User: What chemical problem does the site on this clostridial transcobalamin-like C-terminal domain-containing protein pose for a 70-residue minibinder?

Target: MKKIILLITLFLVACSSQEEPVSNFEVTFLIKCDTLLGNLDKIDEIKHSLIPDNGIIYENYALEAYEGESVFDILLRVTRDNKIHMEYVDTPIYNSAYIEGINNLYEFDAGNLSGWTYRVNDVFPNYGCSQYKVQAGDIVEWIYVYDKMLF

Starting binder: QSELSEEEKEKLVYRVVRDIILQIKGAGIKDPEEKREFAEAFLEEASEKLSEEIIERSREIFFELLEAAQ

Predicted complex (target, then binder):
């Protein structure tokens, strides 16, 4: 006497194989303030504990990303998922989010030119983080900059 | 356009200046005259969305920094 259970199991396996995940890929995603290592005199002493010993707030060299996600979209979910503070405002001139602070380290904390910026594959894009759609293998770095490293 | 406080204007001015500098650095522009030309083109484009006051304050700060860095 053959049991029907075996046939049902085969159908369930077949259905699972057709539910492949939405197309995704991997990127490298870094959030760094290592520019402040050895330069902590640039910021208020109260904020010194916000700077990790190695200057890395977040690193993932194989972060899953999805077609259509912007650098900003990934920053949003990475900071939420890891309970990292982040504050932004919308800026009409860039048609993009502008990042005011990450990990309670804010723009202007290290002087008038200090703030957060991003680069992709060692290039600083000429448009805002809401406008860059990530590609497979991209190396995305959020970097805290201040006057000496700009010149 | 609504009026911005002086604090809001100052933040906007320094954001513009920082962005110009980052774009110049990212583009690998090293010649001082090319930096000047880039900044003027950037500010011309930005003048479509930013007030003349913000543009002129940004221009003044950027060129002071450019001269000081030479």
């Amino acid at each position: 006497m053959k049991k029907i259970i075996l046939l049902i199991t085969l159908f369930l396996v077949a259905c699972s194989s057709q539910e492949e995940p939405v197309s995704n890929f991997e990127v490298t995603f870094l959030i760094k303030c290592d520019t402040l290592l050895g330069n902590l005199d640039k910021i208020d002493e109260i904020k010194h504990s916000l700077i990790p010993d190695n200057g890395i707030i977040y690193e993932n060299y194989a972060l899953e990303a999805y077609e259509g996600e912007s650098v900003f979209d990934i920053l949003l979910r990475v900071t939420r998922d890891n309970k990292i503070h982040m504050e932004y405002v919308d800026t009409p001139i860039y048609n993009s989010a502008y990042i005011e602070g990450i990990n309670n380290l804010y723009e202007f904390d290290a002087g008038n030119l200090s703030g957060w910026t991003y680069r992709v594959n060692d290039v600083f894009p000429n448009y805002g983080c809401s406008q860059y759609k990530v590609q497979a293998g991209d190396i995305v770095e959020w970097i805290y900059v201040y006057d000496k490293m700009l010149f | 356009q609504s009026e911005l406080s002086e604090e809001e204007k100052e933040k906007l001015v320094y954001r513009v200046v920082r962005d110009i500098i980052l774009q110049i650095k990212g583009a690998g522009i090293k010649d001082p005259e090319e930096k000047r030309e880039f900044a003027e083109a950037f500010l011309e484009e930005a003048s479509e969305k930013l007030s003349e006051e913000i543009i002129e304050r940004s221009r003044e700060i950027f060129f002071e920094l450019l001269e000081a860095a030479q």

Expert: The binder must cover greasy side chains, including Leu113, Phe124, Leu150 and Phe151, while accommodating the acidic Glu100 and Glu107 and exposed backbone. Residues numbered above 70 here are the target's; the rest are the binder's. All structures and binding changes are computational predictions, not observations.

User: Does R15F/L22G bring about stronger binding than the starting sequence?

Expert: No, predicted binding weakens greatly. In the first helix, Arg15 forms salt bridges with Glu100 and Glu107, while Leu22 rests against Thr117, Phe124 and Leu150. The variant has no reliable pose, but losing both a charge and a hydrophobic side chain plausibly explains the drop.

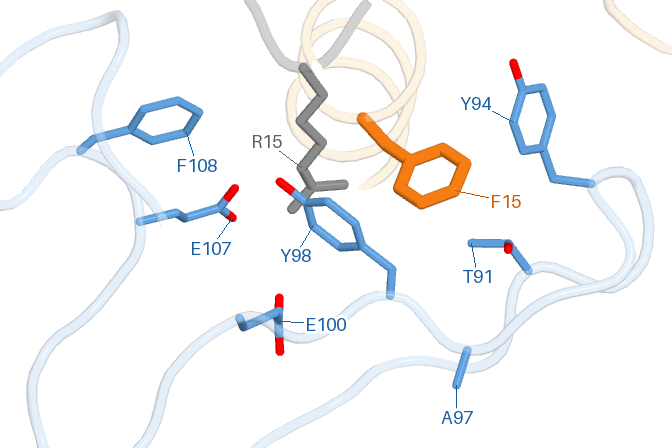
R15F near Tyr98, Glu100 and Glu107, with the old side chain gray, the new orange and target residues blue. These views use one predicted model apiece and draw its polar contacts as dashes; the text counts only contacts that most of the models share.

User: Would V17I/L22Y hurt how this binder sticks?

Expert: Yes, it's predicted to hurt. Ile17 keeps valine's contact with Leu113, but Tyr22 trades leucine's three partners for Val145, and Gln23 loses its hydrogen bond to the Pro125 backbone. The ring may be too bulky here.

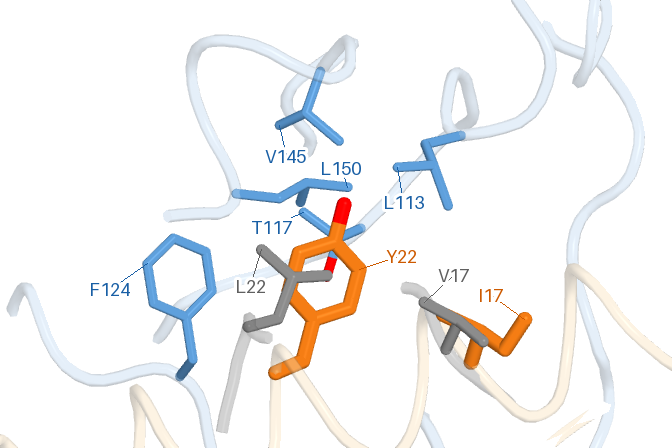
V17I/L22Y beside Leu113, Phe124 and Val145.

User: Is the R18L/K49Y variant a stronger binder?

Expert: No, it's predicted to be much weaker. Arg18 pairs with Glu107 and hydrogen-bonds to Tyr98 and the Ser114 backbone; leucine only touches Leu113 and Leu150. Tyr49, in the second helix, adds Pro92 to lysine's Ile93 contact, but Gln23 again loses its bond. Either mutation could be responsible.

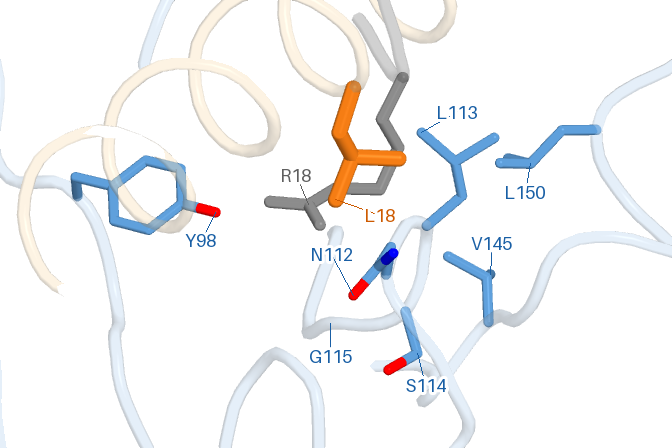
R18L near Tyr98, Leu113 and Leu150.

User: Does K11I/K25M make this a better binder?

Expert: No, it's no different in the model. Ile11 meets Phe108 as lysine does, and Met25 reaches Phe124, whereas Lys25 just grazes Met149 and Leu150. Neither charge appears essential.

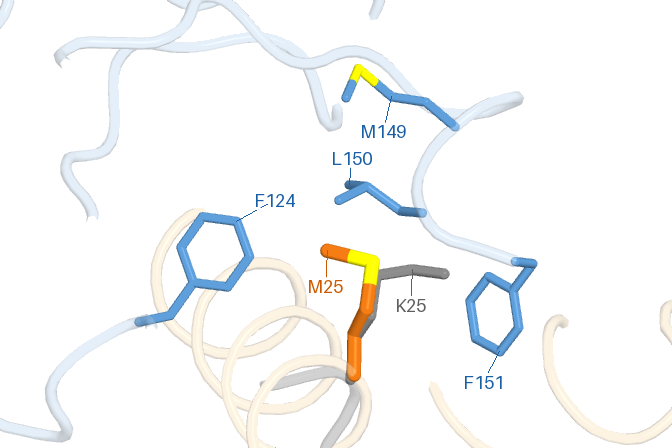
K25M near Phe124, Met149 and Leu150.

User: Does I21L/L22V bring about stronger binding than the parent sequence?

Expert: Yes, stronger binding is predicted, and this becomes the parent sequence. Leu21 adds Leu113 to isoleucine's contacts with Leu150 and Phe151. The smaller Val22 keeps all three of leucine's partners, and Arg18 gains Gly115. Together they may seat the helix more snugly.

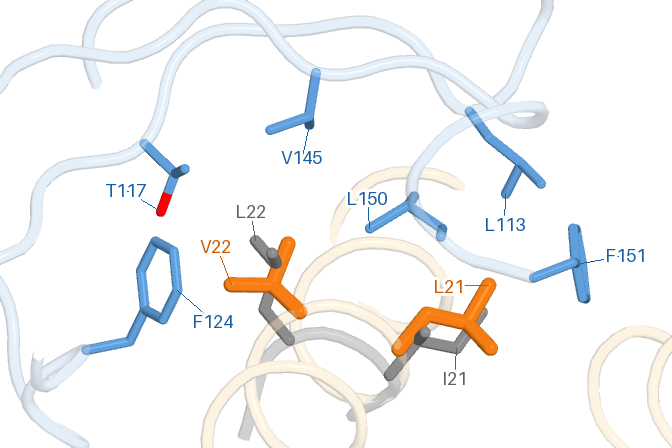
I21L/L22V among Leu113, Phe124, Leu150 and Phe151.

User: Would K11L/Q23M hurt the next round's binding?

Expert: Yes, a large loss is expected. Leu11 still touches Phe108, and Met23 still touches Asn126, but methionine cannot reproduce glutamine's hydrogen bonds to the Phe124 and Pro125 backbone. Tyr14 also loses its bond to Asn112. Since position 11 tolerated isoleucine earlier, Q23M is the likelier cause.

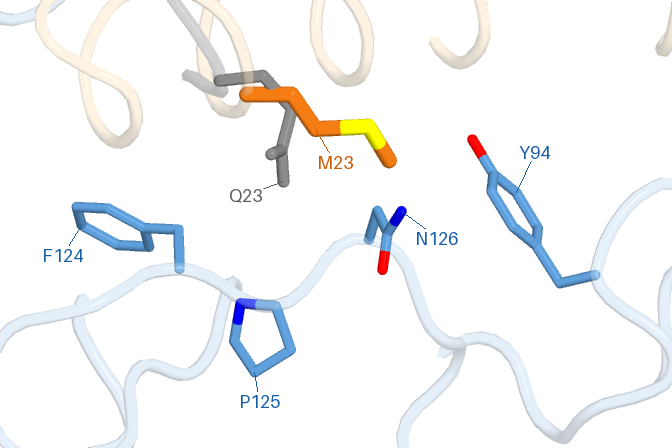
Q23M beside Phe124, Pro125 and Asn126.

User: Is the R18M/L65V variant a stronger binder?

Expert: No, it's modelled as weaker. Met18 lies against Leu113, Ser114 and Leu150 without arginine's polar bonds, and Gln23's backbone bonds disappear too. Val65, in the third helix, retains leucine's contacts with Leu113 and Phe151, so the polar losses look more relevant.

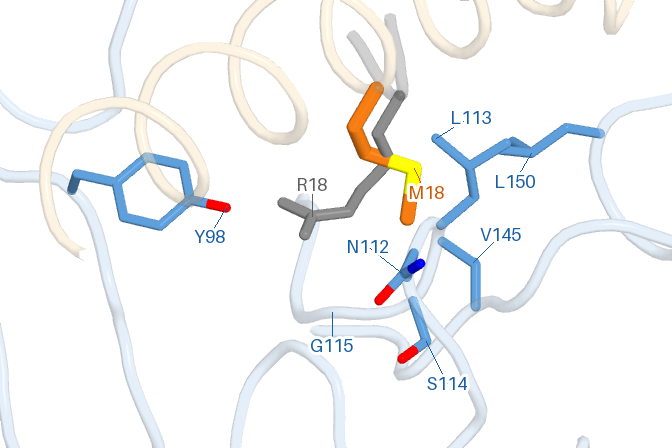
R18M near Leu113, Ser114 and Leu150.

User: Does D19W/L21I make this a better binder?

Expert: No, a worse one, by prediction. Trp19 spreads over Tyr94, Asn126 and Tyr127 but gives up aspartate's hydrogen bond to Tyr94. Ile21 keeps leucine's partners. The contacts don't settle whether bulk at 19 or branching at 21 is costly.

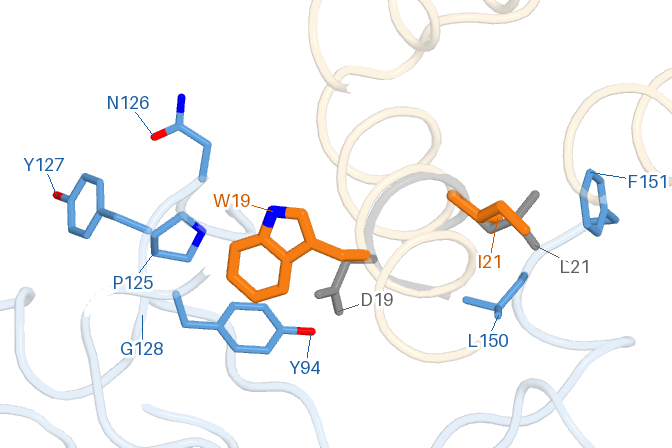
D19W/L21I near Tyr94, Asn126, Leu150 and Phe151.

User: Does Y14Q/R15K bring about stronger binding?

Expert: No, computed binding weakens sharply. Gln14 exchanges tyrosine's hydrogen bond to Asn112 for one to the Leu113 backbone. Lys15 stays on Tyr98 but loses both salt bridges, and the binder shifts. Positive charge alone may not replace arginine's reach and forked tip.

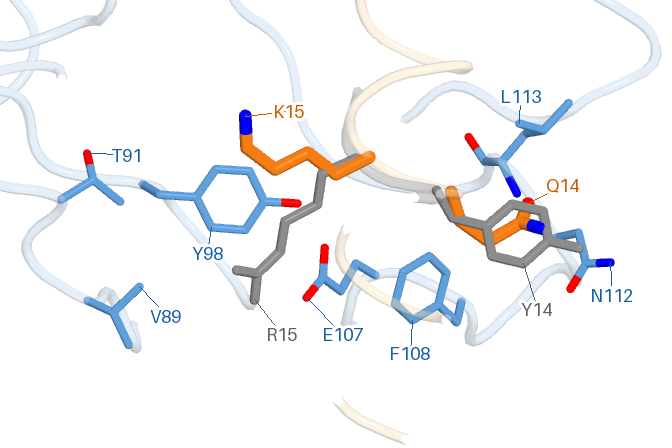
Y14Q/R15K near Tyr98, Glu107, Asn112 and Leu113.

User: Would R18F/L21I hurt how it sticks?

Expert: Yes, it's predicted to hurt badly. Phe18 covers arginine's packing surface plus Leu150, but makes none of its polar bonds. Ile21 lets go of Phe151, while Asp19 and Gln23 lose their hydrogen bonds. The ring may disturb its neighbours' alignment.

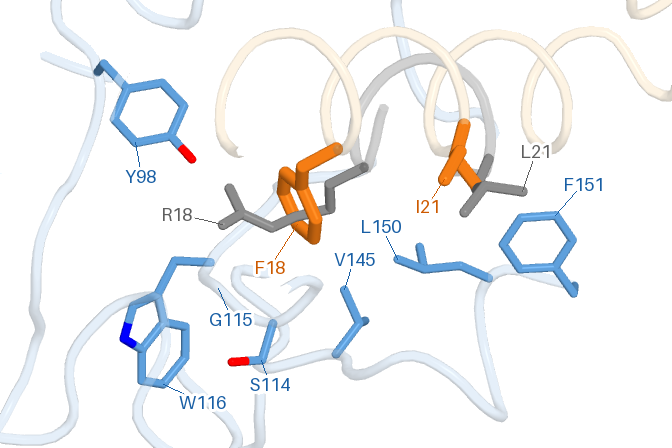
R18F/L21I near Gly115, Val145, Leu150 and Phe151.

User: Is the R18S/Q23M variant a stronger binder?

Expert: No, it should be weaker. Ser18 abandons arginine's partners for Lys148, and Met23 touches Tyr94 and Asn126 without bonding to the backbone. The binder shifts, pulling Leu21 off Leu150 and Phe151. Serine is probably too small to fill this spot.

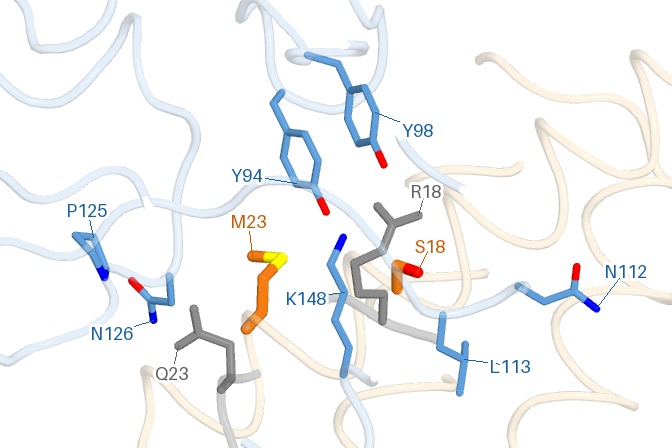
R18S/Q23M near Tyr94, Asn126 and Lys148.

User: Does R18F/I61V make this a better binder?

Expert: No, the model finds it worse. Phe18 again replaces polar bonds with packing, and Gln23 leaves the backbone for Tyr94. Neither residue at third-helix position 61 steadily contacts the target, which points toward phenylalanine, though an effect on folding remains possible.

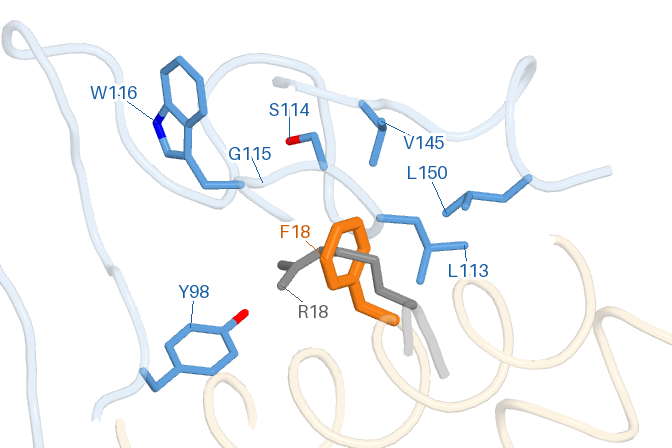
R18F beside Leu113, Gly115 and Val145.

User: Does D19E/K25H bring about stronger binding?

Expert: Yes, predicted binding strengthens, making this the parent sequence. His25 hydrogen-bonds to the Met149 backbone, where lysine makes only glancing contact. Glu19 loses aspartate's bond to Tyr94 and merely brushes the target. Histidine's new bond is a plausible reason, although the mutations aren't separated.

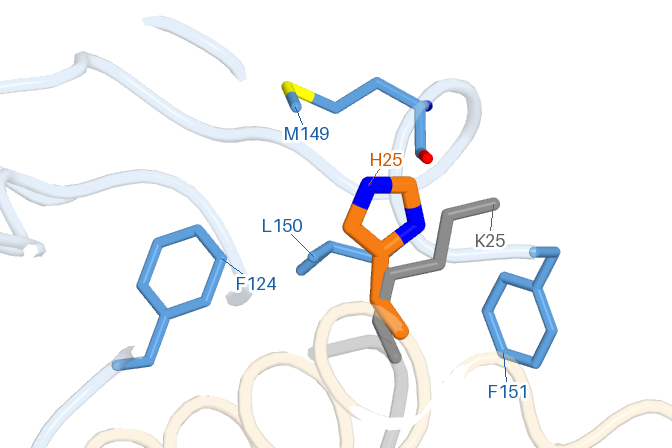
K25H near Phe124, Met149 and Leu150.

User: Would Y14L/A69L hurt binding?

Expert: No, likely no real effect in the model, so the parent sequence stays. Leu14 adds Phe108 to tyrosine's Asn112 contact. Leu69 touches Phe151 as alanine does, while Leu65 loses that contact, so gains and losses may cancel.

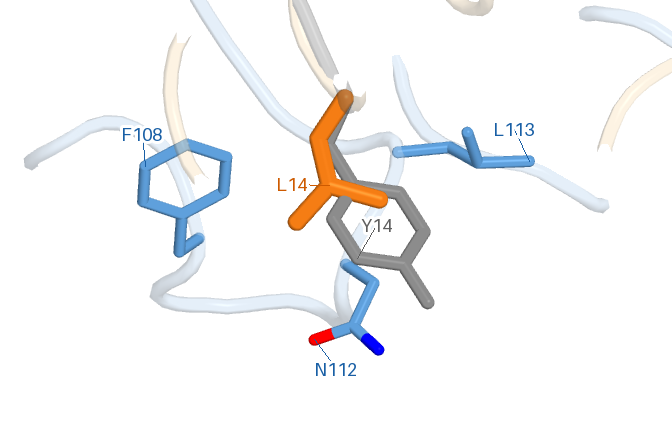
Y14L beside Phe108, Asn112 and Leu113.

User: Is the L12F/R15F variant a stronger binder?

Expert: No, it's predicted to be far weaker. Phe12 reaches Thr91, Ile93 and Tyr94, where leucine has no lasting contact. Phe15 lies against Tyr94 and Tyr98 but cannot pair with the glutamates, and Arg18 loses its Tyr98 bond. Lys11 takes over both salt bridges, apparently without compensating.

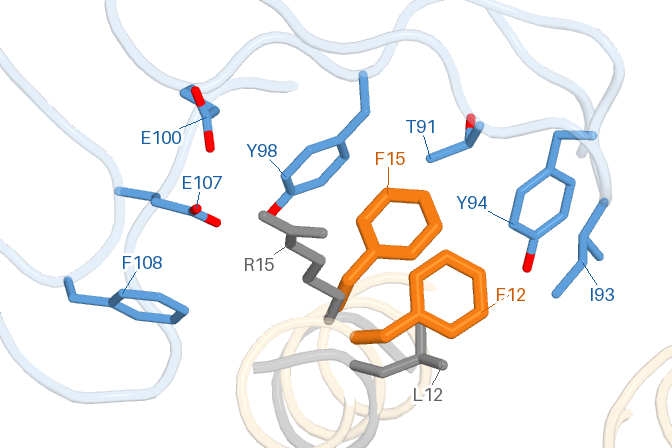
L12F/R15F near Tyr94, Tyr98, Glu100 and Glu107.

User: Does R18L/L65A make this a better binder?

Expert: Yes, the prediction is that it does, and both mutations are kept. Leu18 forfeits arginine's polar bonds but preserves its packing against Leu113, Ser114, Gly115 and Val145. Ala65 releases Leu113 and keeps Phe151; Tyr14 gains Leu113, and His25 gains Phe124. Unlike in the earlier R18L round, Gln23's backbone bonds survive. Leucine's fit may depend on the smaller residue at 65 or the intervening mutations.

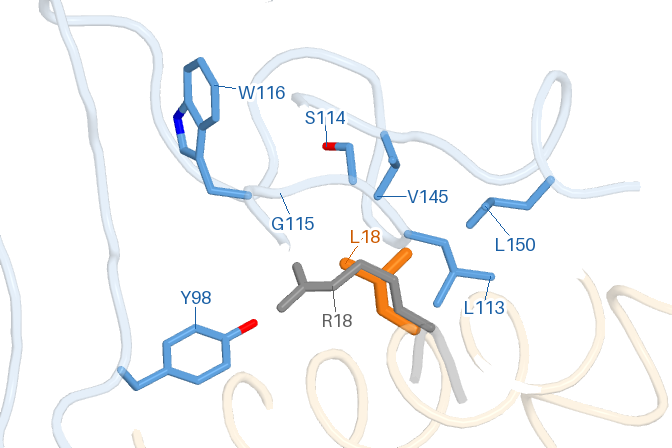
R18L among Leu113, Ser114, Gly115 and Val145.

User: Which design is best overall?

Expert: That last variant, R18L/D19E/I21L/L22V/K25H/L65A relative to the start, is predicted to bind far better, with a confidently modelled interface.

Final binder: QSELSEEEKEKLVYRVVLEILVQIHGAGIKDPEEKREFAEAFLEEASEKLSEEIIERSREIFFEALEAAQ

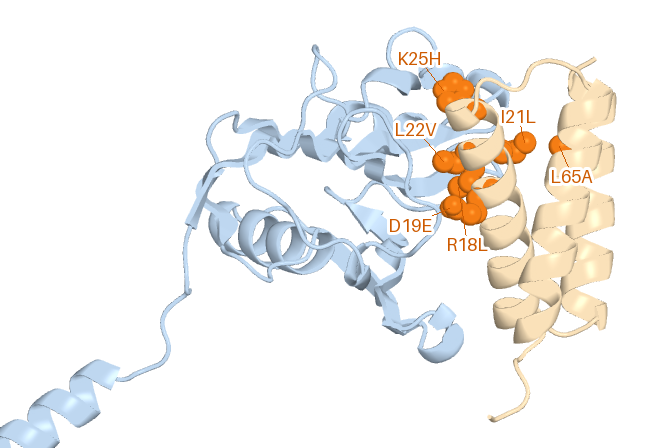
The final complex, with the target pale blue, the binder pale orange and the mutated side chains as orange spheres.

User: What does this target want from a binder?

Expert: The predictions favor a first helix with an aliphatic centre and precise polar contacts on either side. Leu18, Leu21 and Val22 cover the surface from Leu113 to Phe151, supported by Val17 and by alanines at 65 and 69. Arg15 pairs with Glu100 and Glu107, Gln23 bonds to the Phe124 and Pro125 backbone, and His25 bonds to the backbone near the target's end, at Leu150 in the final model. Positions 11 and 14 appear to tolerate aliphatic replacements.

The predictions disfavor replacing Arg15 or Gln23, placing aromatic rings at 18, 19 or 22, and shrinking 18 to serine or 22 to glycine. Every round changes two residues, so these preferences are inferences, and position 18 shows that one mutation can fare differently in different surroundings.